The starting design is a 64-residue minibinder that lays two helices and an N-terminal loop against YfeC, an uncharacterized protein from Escherichia coli O6:H1.

Target sequence: MTPDELARLTGYSRQTINKWVRKEGWTTSPKPGVQGGKARLVHVNEQVREYIRNAERPEGQGEAPALSGDAPLEVLLVTLAKEMTPVEQKQFTSLLLREGIIGLLQRLGIRDSK

Starting design: PLPEDYTIAELKVMLERNVAQQKAFIRANKGVSSSAGKANTRAVLRIYRASIFMLVDLIEKKEQ

Modelled complex:
């Protein structure tokens, strides 16, 4: 995945992504079929994913990016997952991926788009 | 359907939907300054990014 693509997916700038690649030592490789090293692919492994999931602030806030406390919503979601069967978990995941958070909230009657 | 049962074309539509929703959420929460509001914003962004990364992984696996 190119830095531009990763920036678009996460809401960060390409400059921020490139800074993190260098600063955090993320693995990159040359883009296949591109000569002269014009484009690089960022290997979006679990290290990269976890760093970005915890990085909601502008760059330069890395000294304490994650606090020990969980948000009430995250606690609720963990509890909900523990009460679901494996089939229900898969169905819930599929719904969330398909419709996003907005679609989920609309089905629950919490979000009114009408 | 299971997450692995969607086609690449379907997964790409789902990905763009989640990206668009995240973008709107970030814009709507740009001025949040309270500690509680920042924590809530962080939690919602973690969910969007988890969903987006799961979709990216599913697409990449099907393109292999």
């Amino acid at each position: 995945m190119t830095p531009d693509e990763l920036a678009r997916l996460t809401g960060y700038s390409r400059q921020t992504i490139n800074k993190w690649v260098r600063k955090e030592g993320w693995t990159t490789s040359p883009k296949p079929g591109v000569q002269g090293g014009k484009a690089r692919l960022v290997h979006v492994n679990e290290q990269v994913r976890e760093y970005i999931r915890n990085a909601e602030r502008p760059e330069g806030q890395g000294e304490a990016p994650a606090l020990s406390g969980d948000a009430p919503l995250e606690v609720l979601l963990v509890t909900l997952a523990k009460e679901m069967t494996p089939v229900e978990q898969k169905q819930f995941t599929s719904l969330l991926l398909r419709e996003g958070i907005i679609g989920l909230l609309q089905r629950l009657g919490i979000r009114d788009s009408k | 359907p299971l997450p692995e049962d969607y086609t690449i074309a379907e997964l790409k539509v789902m990905l763009e939907r989640n990206v668009a929703q995240q973008k709107a959420f970030i814009r709507a929460n740009k001025g949040v300054s309270s500690s509680a509001g920042k924590a809530n914003t962080r939690a919602v962004l973690r969910i969007y990014r988890a969903s987006i990364f799961m979709l990216v992984d599913l697409i990449e696996k099907k393109e292999q």

The binder's loop runs along the target from Lys90 to Arg98. Its first helix bridges two target patches, one around Leu9 and the other spanning Leu97 to Ile102. Its second helix touches both and also covers the target's Arg49 to Glu56 stretch. The structures and binding effects described here, however plausible, are computed rather than measured. Each mutant is made from the running best, initially the starting design, and compared with it.

## Mutant 1: N18Q

The binder bearing N18Q is predicted to stick to the target less well than the running best. Asn18, in the first helix, hydrogen bonds to the backbone of target Leu97. With glutamine, no reliable binding arrangement emerges, suggesting that this site cannot accommodate an amide placed one methylene farther out.

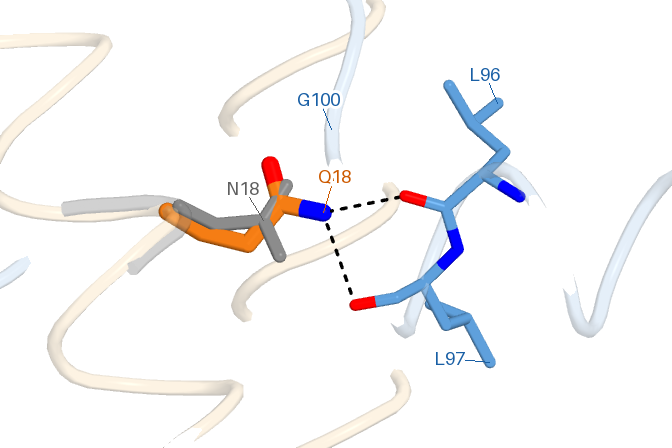
N18Q beside target Leu96, Leu97 and Gly100, with the old side chain gray, the new one orange and target residues blue. Each close-up shows one of several predicted models, with close polar atoms joined by dashes; the discussion ignores those that don't recur across predictions.

## Mutant 2: R46K

Predicted binding strength for the R46K variant is level with the running best. Like arginine, lysine at this second-helix position hydrogen bonds to target Asn54 and forms a salt bridge with target Glu74. One long cation apparently stands in for the other, and the substitution is not kept.

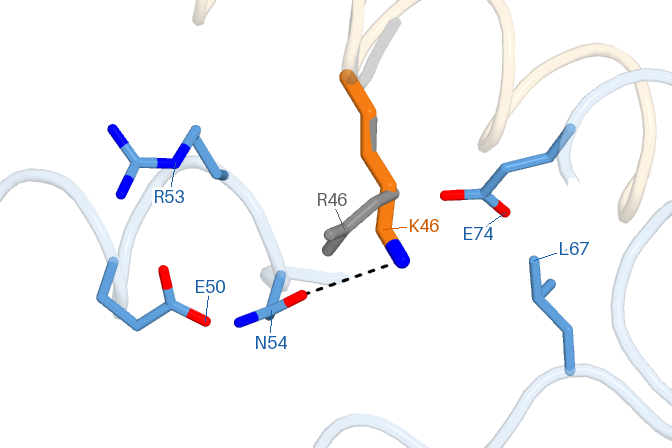
R46K with target Arg53, Asn54 and Glu74.

## Mutant 3: R46Y

With R46Y, binding is expected to increase relative to the running best. Tyrosine gives up the hydrogen bond and salt bridge and instead rests against target Arg53 and Asn54. A neutral ring may suit the neighbourhood of Arg53 better than either cation does. This mutant becomes the running best.

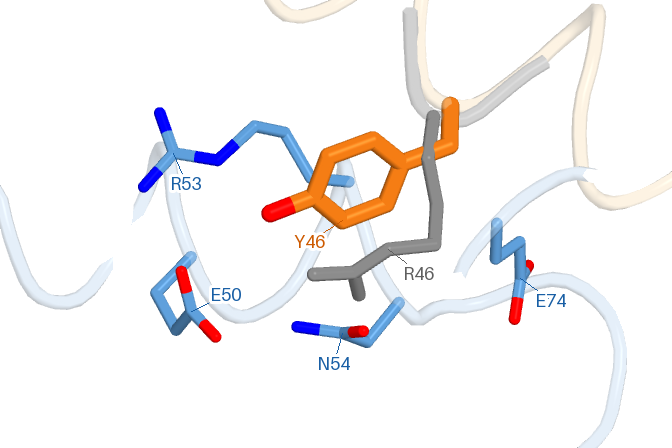
R46Y with target Glu50, Arg53, Asn54 and Glu74.

## Mutant 4: R17K

The predicted consequence of R17K is preserved binding. In the first helix, Arg17 hydrogen bonds to the backbone of target Arg98 and leans on target Glu99. Lysine retains only the latter contact, so the hydrogen bond appears dispensable. The running best keeps its arginine.

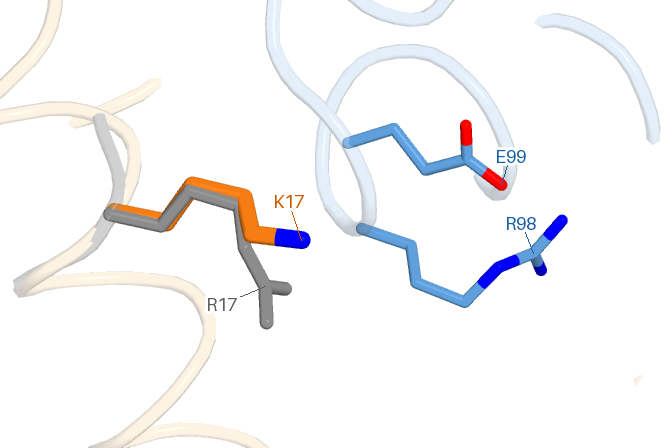
R17K beside target Arg98 and Glu99.

## Mutant 5: I52A

Under I52A, modelled binding is worse. The binder's Ile52, in the second helix, packs against target Leu9, which alanine scarcely reaches. Shortening the side chain probably leaves a gap in this hydrophobic contact, and isoleucine stays.

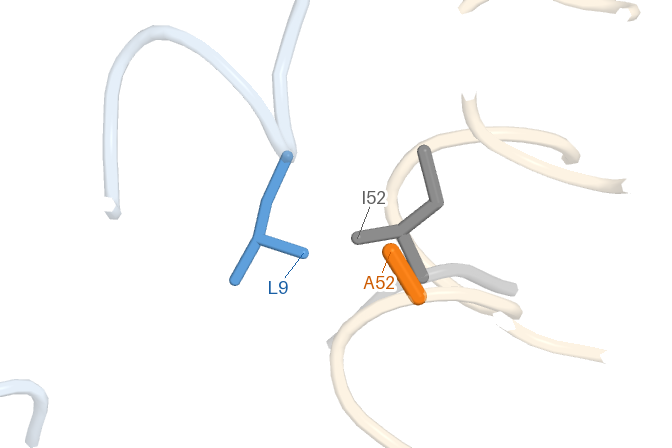
I52A opposite target Leu9.

## Mutant 6: R17E

The binder bearing R17E is predicted to hold the target as well as the running best does. Glutamate loses the contacts with target Arg98 and Glu99 and finds no lasting replacement. Tolerance of a reversed charge reinforces the impression that position 17 contributes little. The substitution is set aside.

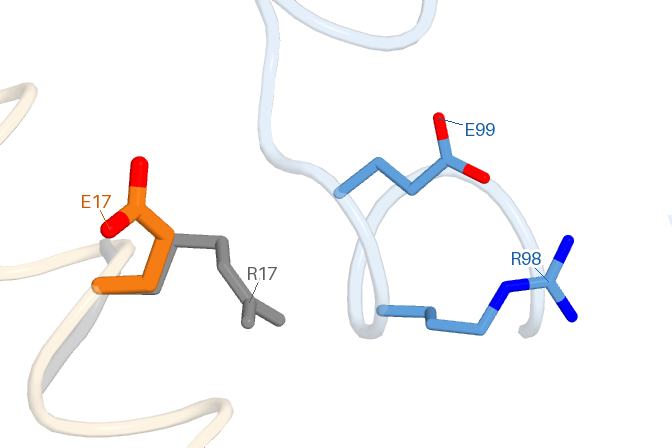
R17E beside target Arg98 and Glu99.

## Mutant 7: V56I

Computed binding strength for the V56I variant matches the running best. Val56, late in the second helix, sits against target Met1, whereas isoleucine only grazes target Met1, Leu9 and Arg49. The extra carbon seems to add no useful packing, and valine remains.

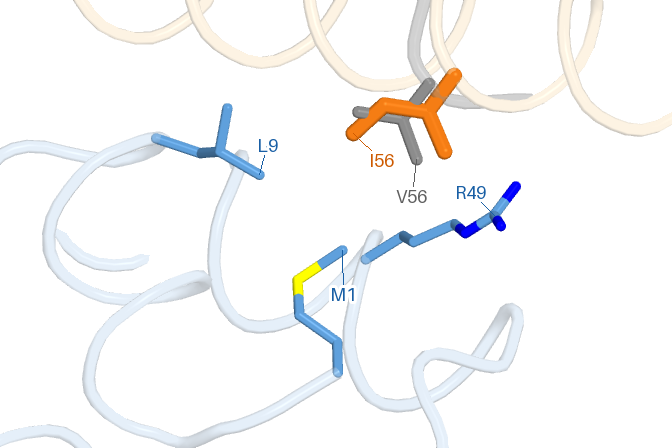
V56I among target Met1, Leu9 and Arg49.

## Mutant 8: S35Q

With S35Q, binding is expected to stay level with the running best. Neither serine nor glutamine makes a persistent target contact from this early part of the second helix, which probably explains the indifference. Ser35 is retained.

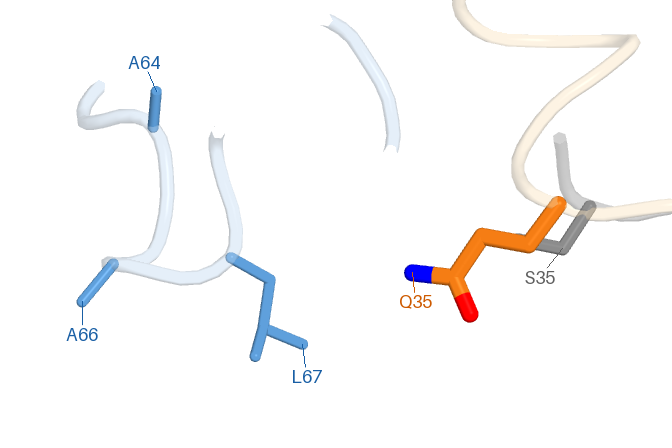
S35Q with target Ala64, Ala66 and Leu67.

## Mutant 9: Q21N

The modelled consequence of Q21N is unchanged binding. Gln21, in the first helix, hydrogen bonds to the target backbone at Glu99, Ile101 and Ile102, and lies against Gly100 and Ile102. The shorter asparagine sustains none of this. New packing elsewhere, including binder Val44 on target Ile101, may compensate, but the contacts do not clearly explain the result. Gln21 stays.

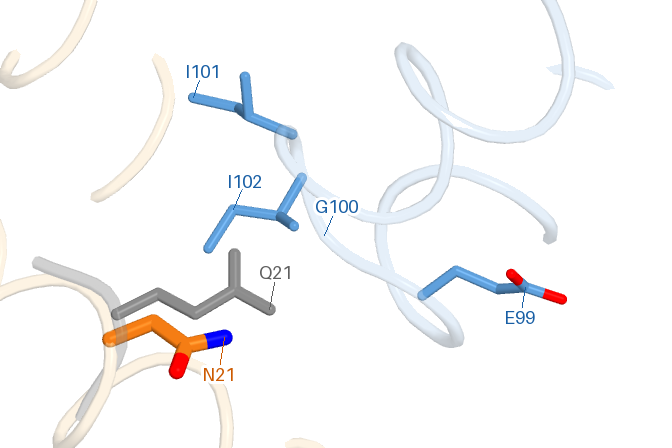
Q21N beside target Glu99 through Ile102.

## Mutant 10: R42Y

Under R42Y, predicted binding is better. Arg42, in the second helix, touches target Glu56 and Arg57, bringing two positive charges together. Tyrosine keeps both contacts, hydrogen bonds to target Asn54, and extends the packing to Asn54, Pro58 and Pro65. Relief of repulsion and a broader contact surface plausibly both help. R42Y joins R46Y in the running best.

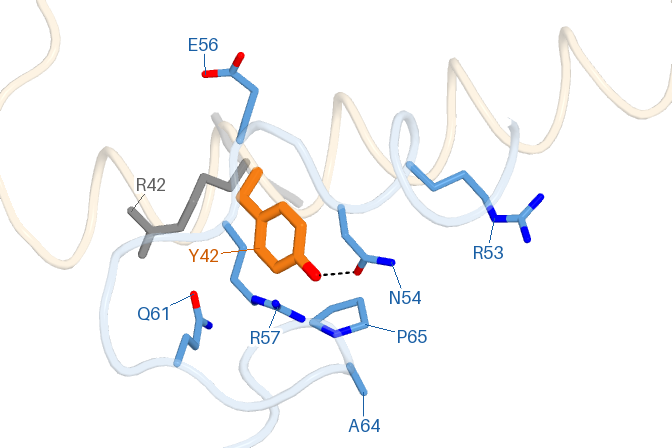
R42Y with target Asn54, Glu56, Arg57 and Pro65.

## Mutant 11: M14L

The binder bearing M14L is expected to attach more weakly than the running best. From the first helix, Met14 contacts target Leu97 and Arg98, but leucine reaches only Arg98. The longer, unbranched methionine seems to fit this surface better and is retained.

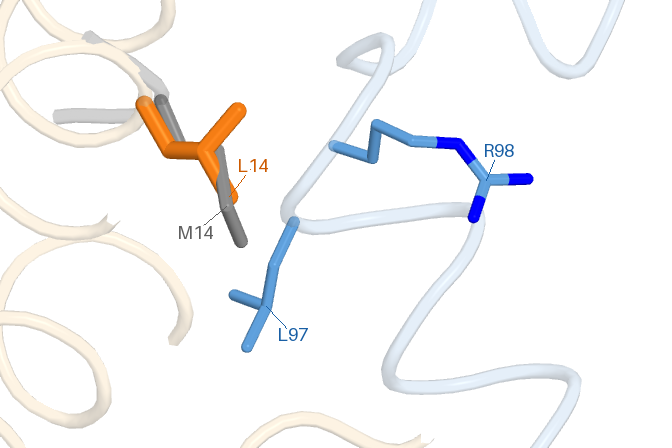
M14L opposite target Leu97 and Arg98.

## Mutant 12: Q22K

Predicted binding strength for the Q22K variant is far lower than for the running best. Gln22, in the first helix, hydrogen bonds to the backbone of target Leu9 and touches Thr10. The lysine mutant cannot be placed on the target with confidence, perhaps because a charge is poorly tolerated where the neutral amide fits. It is discarded.

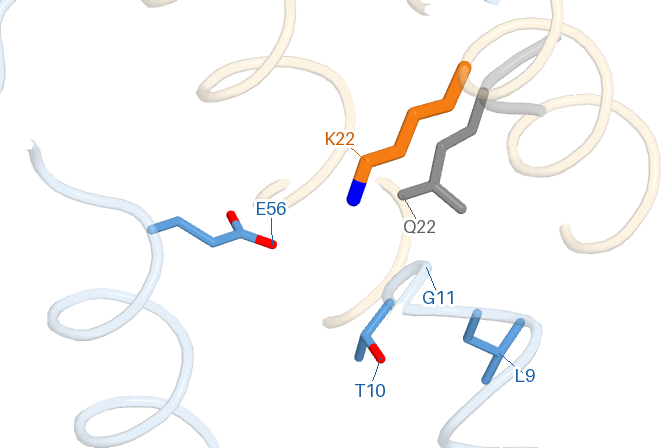
Q22K near target Leu9, Thr10 and Gly11.

## Mutant 13: Y48F

With Y48F, binding is expected to decrease relative to the running best. Both rings pack against target Ile101 from the second helix, so the contacts do not explain why removing the hydroxyl matters. Tyr48 is kept.

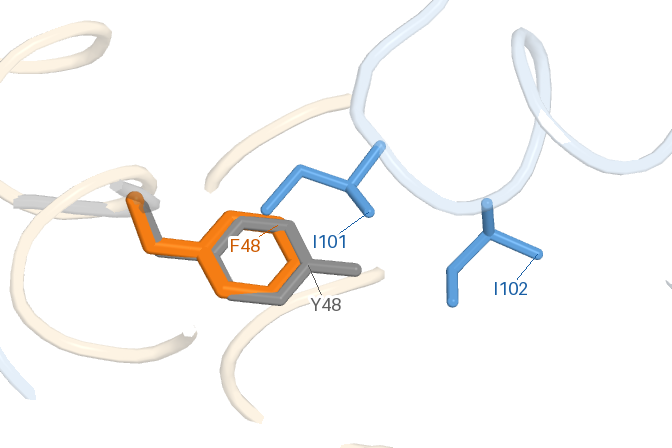
Y48F beside target Ile101 and Ile102.

## Mutant 14: Q21G

The computed consequence of Q21G is weakened binding. Glycine loses the contacts with target Glu99 through Ile102, but so does the tolerated asparagine. The penalty may therefore reflect glycine's poor helix propensity or the complete absence of a side chain. The running best is unchanged.

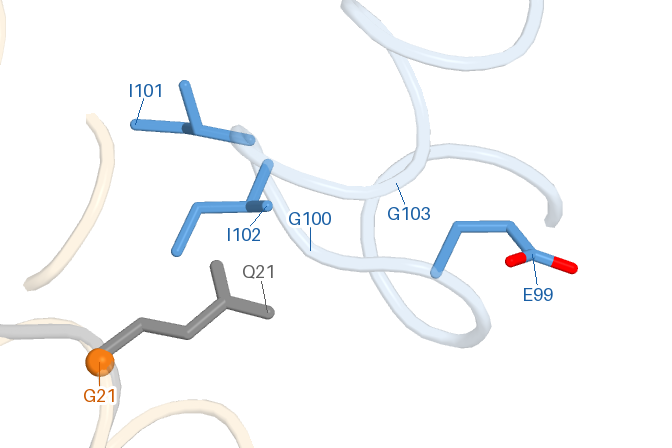
Q21G beside target Glu99 through Gly103.

## Mutant 15: P1Q

Under P1Q, predicted binding is slightly better. Either residue at the binder's N-terminus hydrogen bonds to target Ser94 through its own backbone. Binder Tyr42 gains a hydrogen bond to target Arg57, but no local contact explains the small improvement. P1Q is carried forward.

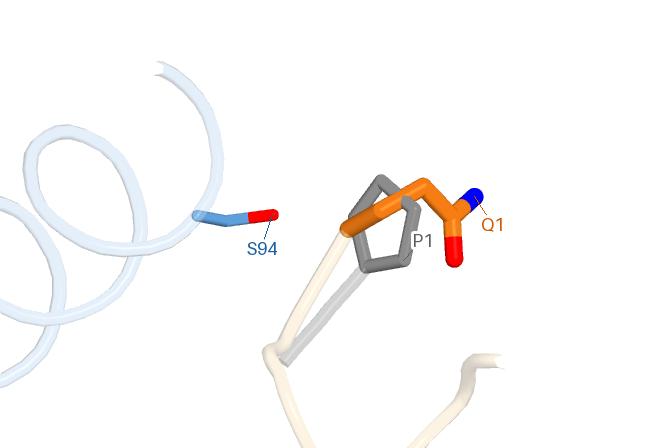
P1Q next to target Ser94.

## Mutant 16: Y42E

The binder bearing Y42E is predicted to stick far less well than the running best. Tyr42 hydrogen bonds to target Asn54 and Arg57 and also covers Glu56 and Pro58, whereas glutamate yields no dependable model of the complex. Loss of the ring together with repulsion from target Glu56 is a plausible cause. Tyrosine stays.

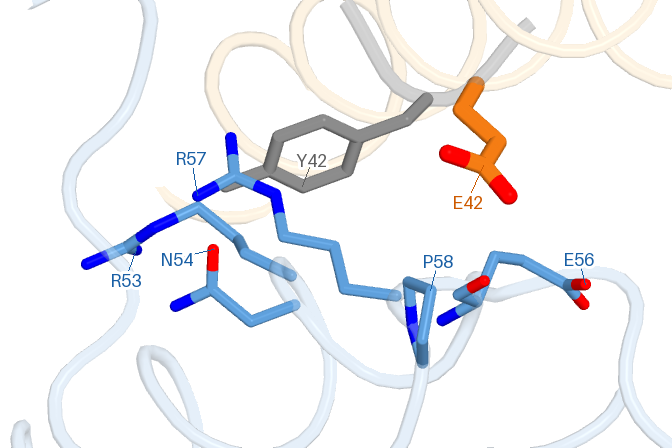
Y42E with target Asn54, Glu56, Arg57 and Pro58.

## Mutant 17: Y42R

Modelled binding strength for the Y42R variant is lower than for the running best. The restored arginine touches target Glu56, Arg57 and Pro58, but lacks tyrosine's hydrogen bonds and again puts a positive charge near Arg57. The reversion supports the earlier reading of R42Y and is dropped.

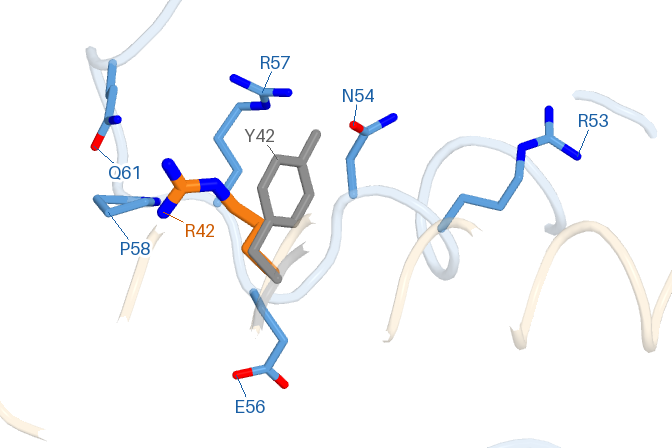
Y42R with target Glu56, Arg57 and Pro58.

## Mutant 18: Y6W

With Y6W, binding is expected to remain level with the running best. In the binder's loop, Tyr6 both contacts and hydrogen bonds to target Arg98. Tryptophan trades that bond for wider packing over target Ser94, Leu97 and Arg98. Gains and losses, here and elsewhere, apparently cancel, and Tyr6 is retained.

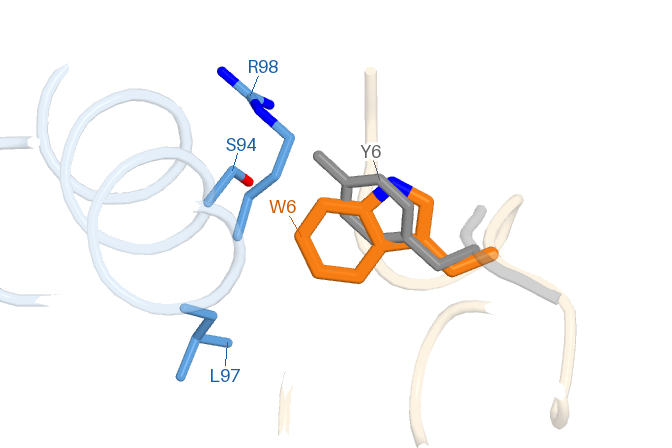
Y6W against target Ser94, Leu97 and Arg98.

## Mutant 19: Y42S

The predicted consequence of Y42S is slightly weakened binding. Serine still touches target Glu56 and Arg57 but loses the hydrogen bonds and the packing on Asn54 and Pro58. Its penalty is milder than that of arginine or glutamate, suggesting that neutrality matters more here than size. The substitution is not adopted.

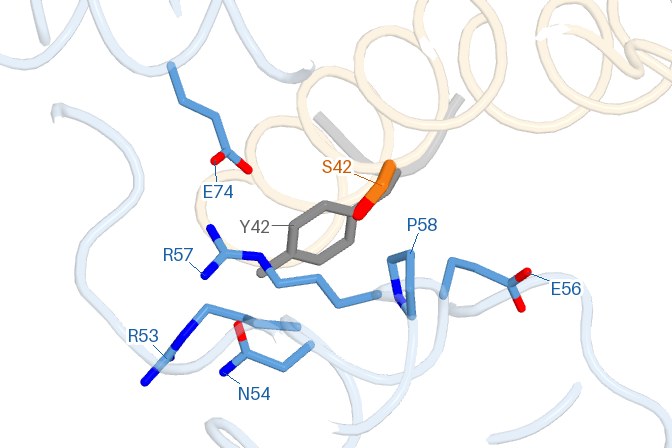
Y42S with target Asn54, Glu56, Arg57 and Pro58.

## What the target asks of a binder

The best design overall carries P1Q/R42Y/R46Y and is predicted to bind far better than the starting design, although its modelled interface is only moderately certain.

Final design: QLPEDYTIAELKVMLERNVAQQKAFIRANKGVSSSAGKANTYAVLYIYRASIFMLVDLIEKKEQ

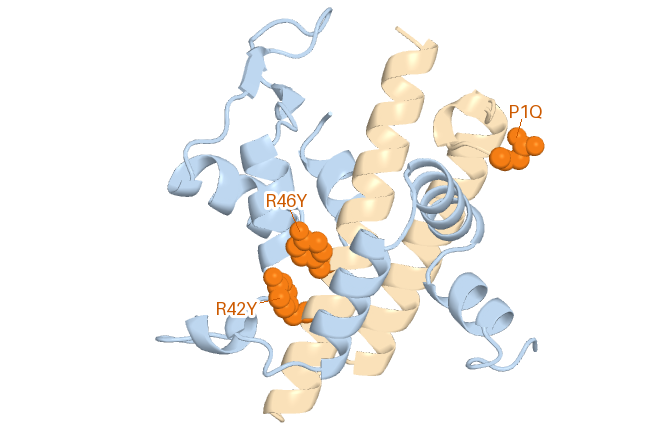
The final complex, with the target pale blue, the binder pale orange and the P1Q/R42Y/R46Y side chains as orange spheres.

The predictions favor neutral aromatic side chains facing the target's Arg53 to Pro58 stretch, where tyrosine is the best residue tried at binder positions 42 and 46. Charge of either sign is best avoided at 42, glutamate especially, probably because target Glu56 and Arg57 each repel one kind.

Elsewhere, they favor retaining the binder's hydrophobic contacts: Met14 on target Leu97, Ile52 on target Leu9, and Tyr48, with its hydroxyl, on target Ile101. They also favor the binder amides that meet the target backbone, Asn18 and Gln22, where a longer chain and a positive charge, respectively, are penalized. Binder Arg49 and Phe53 make extensive contacts too, but remain untested.

Binder position 21 accepts either amide but not glycine, and glutamine at position 1 offers only a slight predicted gain. Positions 6, 17, 35 and 56 tolerate the substitutions tried without benefiting from them.